# Side-chain swaps in a minibinder against a bacterial Fe-S oxidoreductase

The site on this bacterial Fe-S oxidoreductase posed a mixed chemical problem. A helix bearing leucine, isoleucine and phenylalanine among lysines lay beside strands with both charged and nonpolar side chains, so a partner had to cover greasy surface while accommodating the charges around it.

Target sequence: MTLNDNPCLTCPDTCCGIPGKFSLRLTKDEFEKFFKDCQQDLLVREENKVVMIFSKEGKGCPNLEKKGCRIYRDRPIDCRLYPYQMLPLYETKDKVKILLYIKPECVENRIFNIPENEAMTLVEDFGRKVYGNKKIIVQVFEDNFFIKLRNKIETLFIKFCQKLGIEL

Starting 83-residue binder: MNLKDFDYKEIVKEYVDFGEEELGITDMTPDEIFLNFLKFIMSEDDAKKLLKAIKTEDFDELEIDIYIPTENGVKKYHVRYKR

This is the structural model for those sequences.
């Protein structure tokens, strides 16, 4: 494989470069290897073994250069999943459920089209690296579930702001 | 606005019902389900602080960070609340 086969170079919707579209769920090792030295350009939220990173306003991914992603060959699992996205949904003593979903517009562009079973394998690998011996349950969702979940989280934020007297 | 203006039990119930019915969450208590939702927008440590404050109302101060996605990126709000 060559860098010329990188479909991100021709994608009109370059999520890594667009502020507000960049967010990743990383293993601790992935964060240490590729993002720790540039974390000043990121919002970082660490929960146990999962490191979540987000773009700051006005910024894209710090590993994106004019010639493309400088770490493309060794991309984190969440980047290799594209156009699928994963969301760890909940964790119990014995298991973790991780949602796997795809943005419809990415499928219509036909720039990326990894098989669903390949995406599930990547999520299972992420789950084993983060959650160890727990049972990894991957649930595929193909409709507007992400929008429904996002709306519920935004409503929670609004209710807490009202409760705490934070101006909206 | 103050804490007495909201019915904590109704808010918690709403999110627990969503977790069980829409997300299929099982094997978790109502508090654990609600904690799971808080963790989408704050750290686990901050979520535990907030849940405890909501349930007991036995706190002098609350200092947490909240992360909210926007169209232009994720905004971090540093919230300080003092009784």
């Amino acid at each position: 494989m060559t860098l010329n086969d990188n479909p991100c170079l021709t994608c009109p919707d370059t999520c890594c470069g667009i502020p507000g579209k960049f967010s990743l769920r990383l293993t601790k090792d992935e964060f240490e290897k590729f993002f720790k030295d540039c974390q000043q350009d990121l919002l970082v939220r660490e929960e146990n073994k999962v490191v979540m990173i987000f773009s700051k306003e006005g910024k894209g991914c710090p590993n994106l250069e004019k010639k493309g992603c400088r770490i493309y060959r060794d991309r984190p699992i969440d980047c290799r999943l594209y156009p699928y996205q994963m969301l760890p949904l909940y964790e119990t003593k014995d298991k973790v459920k991780i949602l796997l979903y795809i943005k419809p517009e990415c499928v219509e562009n036909r720039i990326f089209n990894i098989p669903e079973n390949e995406a599930m394998t990547l999520v299972e690998d992420f789950g084993r690296k983060v959650y160890g011996n727990k049972k990894i349950i991957v649930q595929v969702f193909e409709d507007n579930f992400f929008i429904k979940l996002r709306n519920k989280i935004e409503t929670l934020f609004i209710k807490f702001c009202q409760k705490l007297g934070i101006e909206l | 606005m103050n804490l007495k203006d909201f019915d904590y039990k109704e808010i918690v119930k709403e999110y627990v019902d969503f977790g069980e019915e829409e997300l299929g969450i099982t094997d978790m208590t109502p508090d654990e389900i609600f904690l799971n939702f808080l963790k989408f927008i704050m750290s686990e440590d901050d979520a535990k602080k907030l849940l405890k404050a909501i349930k007991t109302e036995d706190f002098d101060e609350l200092e947490i960070d909240i992360y909210i996605p926007t169209e232009n990126g994720v905004k971090k709000y540093h919230v300080r609340y003092k009784r």

Every structure and effect described here was computed, with predicted interfaces scored in place of any measurement. Each mutant was compared with its parent, the best design up to that point. Swaps always refer to the binder, and target residues are identified as such.

## E14Q + Y15E + I41E

The calculation strongly disfavored E14Q + Y15E + I41E. In the parent's first helix, E14 formed a salt bridge with target K152, and Y15 lay against target K152 and L156. In the second, I41 met target I153 and F157. The mutant could not be placed reliably. Losing an ion pair while putting carboxylates against nonpolar surface was a plausible cause.

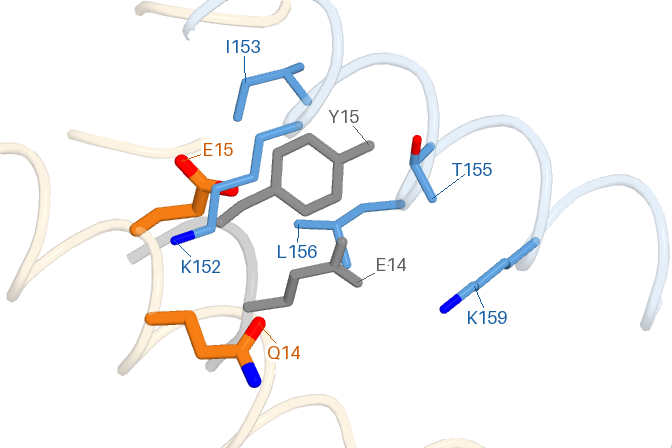
Y15E and E14Q near target K152, L156 and K159, with old side chains gray, new ones orange and target residues blue. Each close-up shows one of several predicted models, with close polar atoms joined by dashes; the discussion ignores those that don't recur across predictions.

## Y15T + Y81L

Y15T + Y81L ranked about level with the parent. Threonine gave up the tyrosine's hydrogen bonds and only grazed target L156, while L81, on the second strand, still met target L164. New packing by binder I11 and E14 may have compensated.

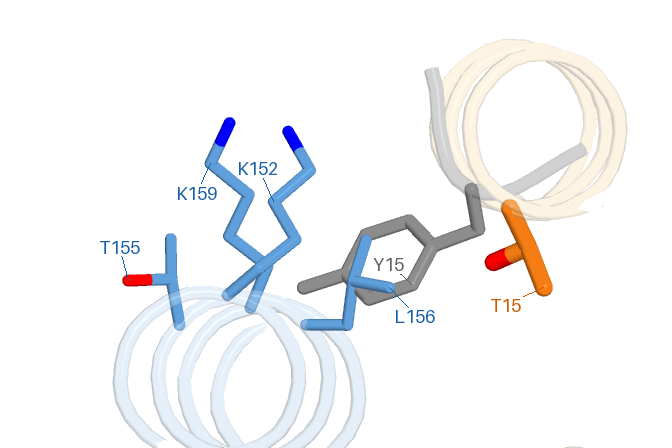
Y15T beside target K152, L156 and K159.

## Y15R + I25A + K76I

Y15R + I25A + K76I ranked far worse and gave no dependable pose. Arginine would have brought positive charge near target K152, and alanine shortened a loop side chain that had rested on target Y90. Either seemed a likelier cause than replacing K76, which had scarcely reached target L43.

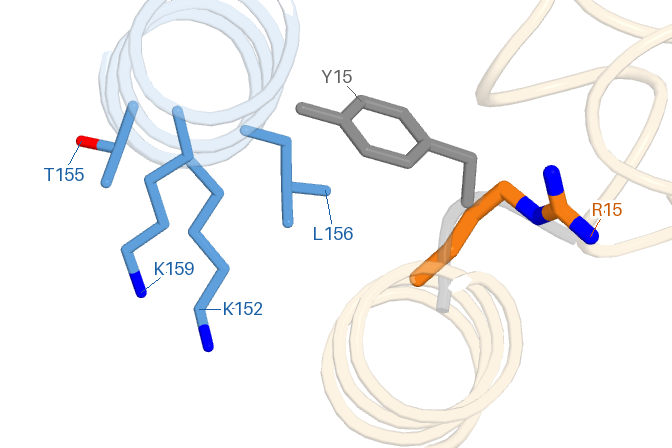
Y15R beside target K152, L156 and K159.

## L23P + K39R + Y81R

L23P + K39R + Y81R was disfavored, and its placement was uncertain. L23 had packed against target L89 and F145, the K39 backbone had hydrogen-bonded to target R45, and Y81 had covered target L164. Proline may have disturbed the first helix, and arginine may have suited that leucine poorly.

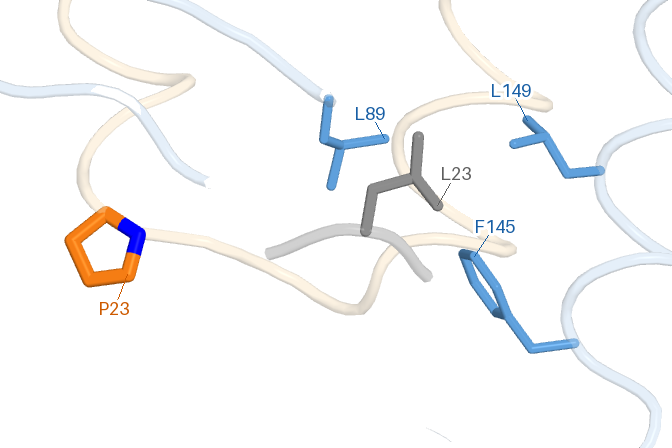
L23P, overlaid on the parent's pose, near target L89, F145 and L149.

## I41L

I41L left the ranking essentially unchanged. Leucine retained the contacts with target I153 and F157 and added L156, suggesting that this patch accepted either aliphatic shape.

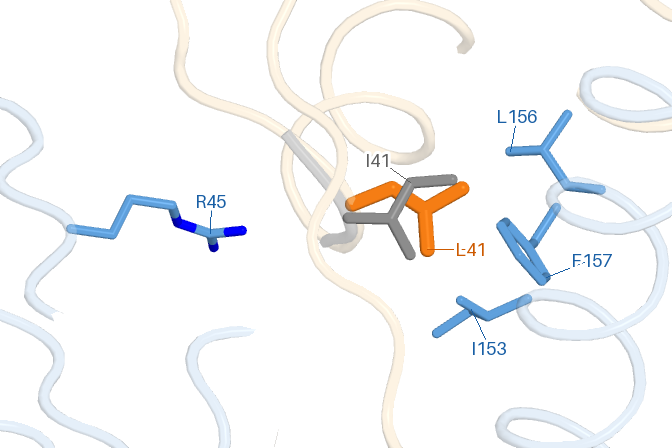
I41L among target I153, L156 and F157.

## I11F + E44S + Y67F

I11F + E44S + Y67F ranked better and became the parent. Where I11 had only brushed target K159, the phenyl ring in the first helix packed against target L156, K159 and F160. In the third helix, S44 kept a backbone hydrogen bond to target E47 and added a bond to target N48. On the first strand, F67 stayed on target R45 and reached target F54. Wider nonpolar coverage and removal of an acid near target E47 could both have helped, but no swap was tested alone.

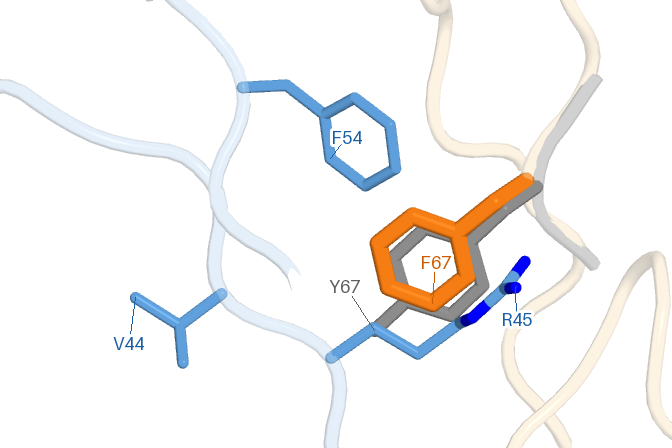
Y67F beside target V44, R45 and F54.

## N36E + N72D

The calculation disfavored N36E + N72D. At position 36 in the second helix, glutamate still touched target Y90 but lost asparagine's hydrogen bond to the target L89 backbone. Unlike an amide, a carboxylate cannot donate such a bond. Loop residue 72, formerly in faint contact with target G20, now placed an acid close to target E57, probably adding repulsion.

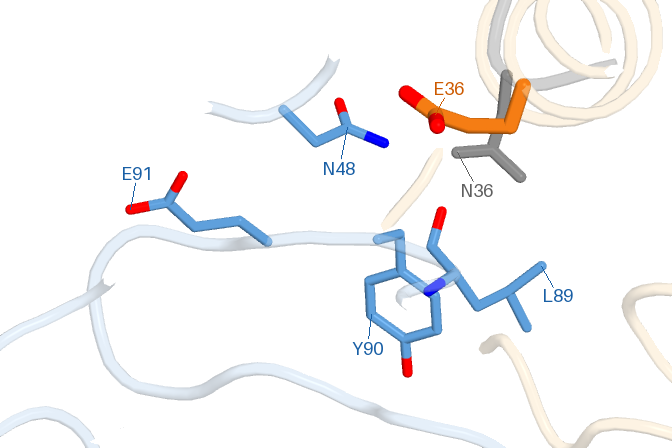
N36E near target L89, Y90 and E91.

## M1F + L50G

M1F + L50G ranked much worse, with no trustworthy pose. The terminal M1 had lain on target K163 and L164, and L50 on target F160. Glycine removed that packing side chain and may have loosened the third helix, although the effect of F1 could not be separated.

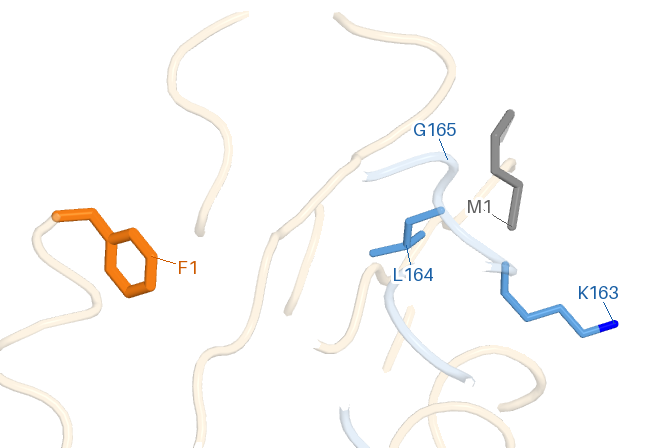
M1F, overlaid on the parent's pose, near target K163, L164 and G165.

## I41F

I41F was favored by the calculation and was carried forward. In this parent, isoleucine packed only against target F157, whereas phenylalanine spanned I153 as well. Binder F6 also gained target F160 and L164, while binder Y15 lost target K152. This single swap suggested that a larger, aromatic side chain filled the patch better, given that leucine had earlier made little difference.

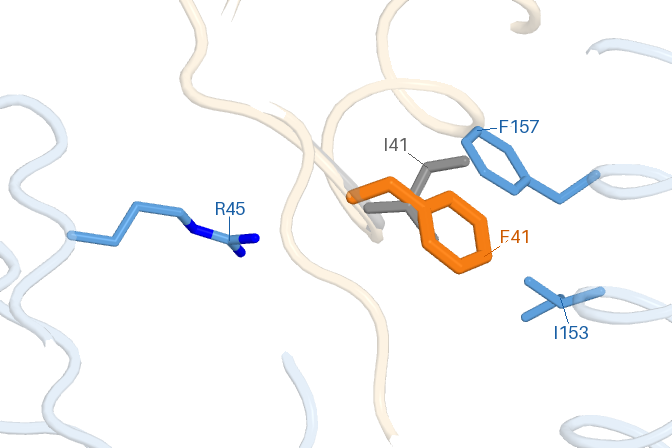
I41F beside target R45, I153 and F157.

## F11M + N36G + S43T

F11M + N36G + S43T ranked worse. Methionine preserved the contacts with target L156 and F160, and T43, in a loop, packed on target R45, which serine had hardly touched. Glycine lost both the packing on target Y90 and the hydrogen bond that N36 made in this parent to the target E91 backbone. That loss, perhaps with a more flexible helix, was the likeliest explanation.

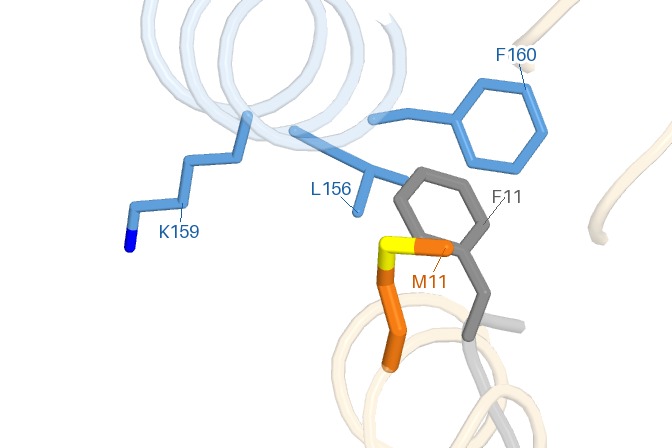
F11M beside target L156, K159 and F160.

## E14R + K39M

E14R + K39M was disfavored. E14 had formed salt bridges with target K152 and K159, but arginine made only glancing contact with target L156. M39 kept the backbone hydrogen bond to target R45 but lost lysine's salt bridge with target E91. Charge complementarity thus appeared to matter, most plausibly at position 14, since K39 did not pair with target E91 in every well-ranked design.

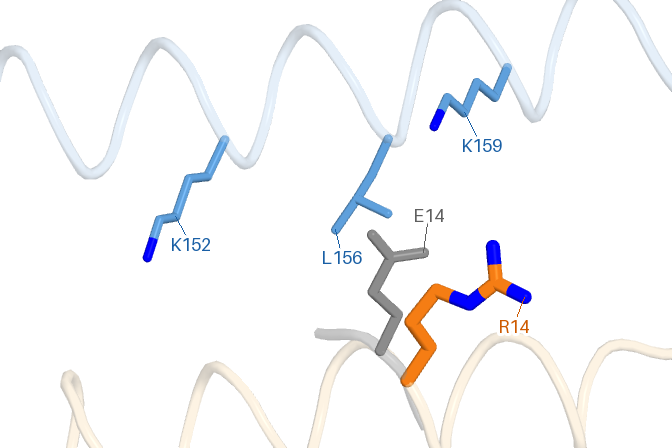
E14R near target K152, L156 and K159.

## S44R

S44R had no appreciable effect on the ranking. Serine's packing on target E47 gave way to packing on target N48 and a main-chain hydrogen bond with target E46. Binder K39 exchanged its salt bridge for bonds to the target backbone, and the changes apparently balanced.

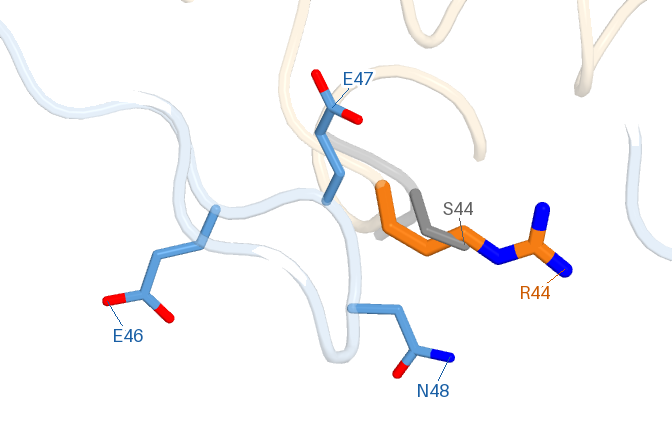
S44R beside target E46, E47 and N48.

## F11L + F18H

The calculation neither favored nor disfavored F11L + F18H. Leucine kept target F160 but lost L156, and H18, in the first helix, kept target K152 but lost K148 and L149. New contacts from binder F41 and M42 may have offset this, but the contacts did not clearly explain the tolerance.

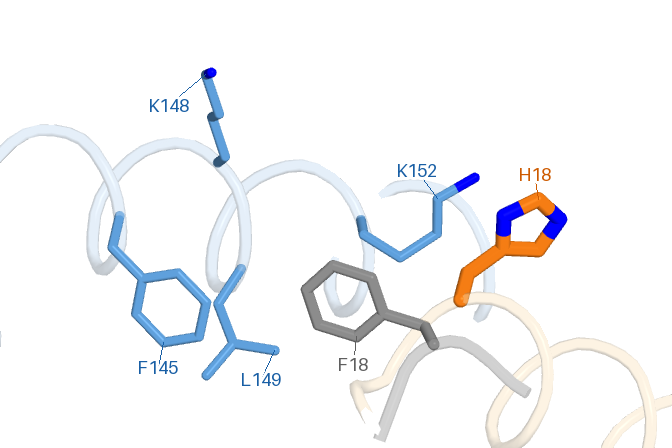
F18H near target F145, K148, L149 and K152.

## M28K + N36E

M28K + N36E ranked far worse, and the binder shifted on the target. Loop residue 28 kept target Y90 but lost T92, and E36 again lacked asparagine's bond to the target backbone. Binder F6 and F11 both left target F160. Charging two positions against target Y90 may have unsettled the wider interface.

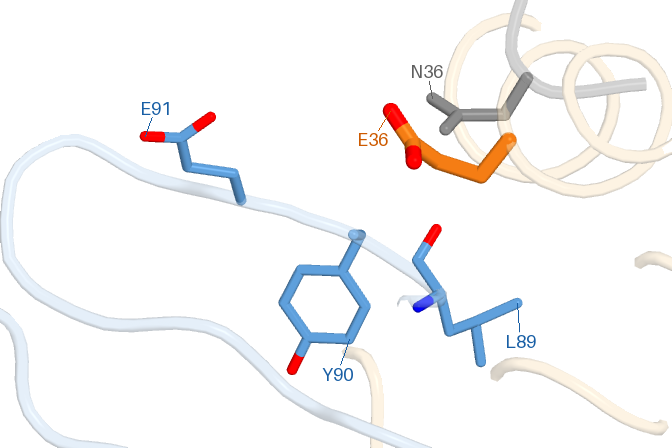
N36E near target L89, Y90 and E91.

## G19F + I25Y

The calculation strongly favored G19F + I25Y, which replaced the parent. Neither G19 nor I25 had made a consistent contact in that parent. F19 reached from the first helix to target L89, which binder L23 vacated, while Y25 packed on target Y90 and hydrogen-bonded to target K97. The rings probably filled underused space along the target's strand, though their separate shares were unknown.

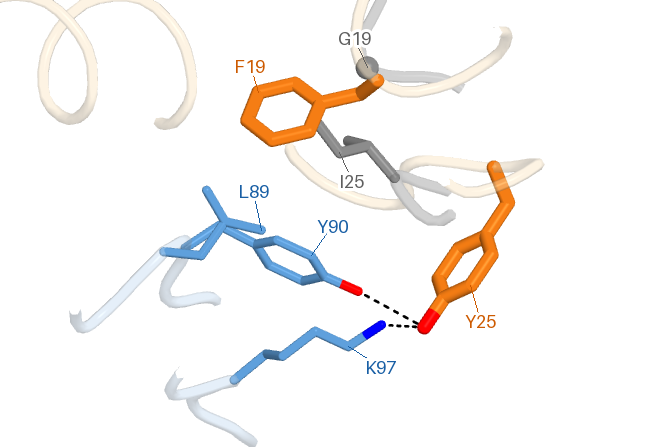
I25Y and G19F beside target L89, Y90 and K97.

## The resulting design

The best design carried I11F + G19F + I25Y + I41F + E44S + Y67F. It ranked far better than the start, and its interface was predicted with confidence.

Final sequence: MNLKDFDYKEFVKEYVDFFEEELGYTDMTPDEIFLNFLKFFMSSDDAKKLLKAIKTEDFDELEIDIFIPTENGVKKYHVRYKR

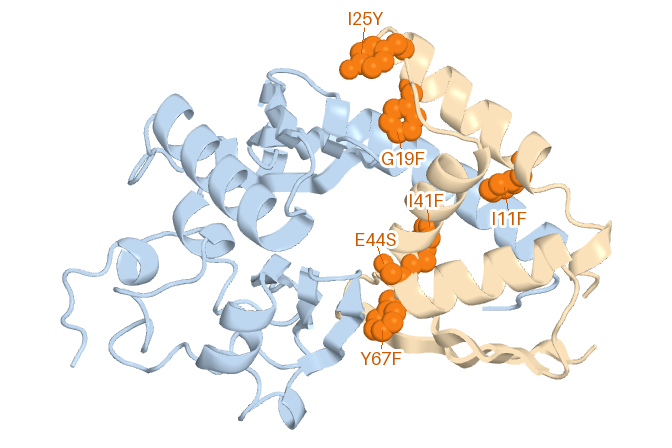
The final complex, with the target pale blue, the binder pale orange and side chains that differ from the start as orange spheres.

## What the predictions favored

The predictions favored broad nonpolar coverage of target I153, L156, F157 and F160, supplied by binder F11, Y15, F37, F41 and L50 among others. Phenylalanine at 41 had the most direct support, while smaller uncharged residues were tolerated at 11, 15 and 18 in the combinations tried. At target L89 and Y90, aromatic residues at binder positions 19 and 25 were strongly favored as a pair.

Around these patches, the better-ranked designs kept an acid at binder position 14 facing target K152 and K159, and asparagine at 36 bonded to the target backbone. Position 44 accepted serine or arginine.

The features to avoid were inferred from combined swaps and were therefore less certain. They were charge at binder positions 15, 28, 36 or 41, a base at 14, an acid at 72 beside target E57, and glycine or proline in place of helical residues that packed against the target.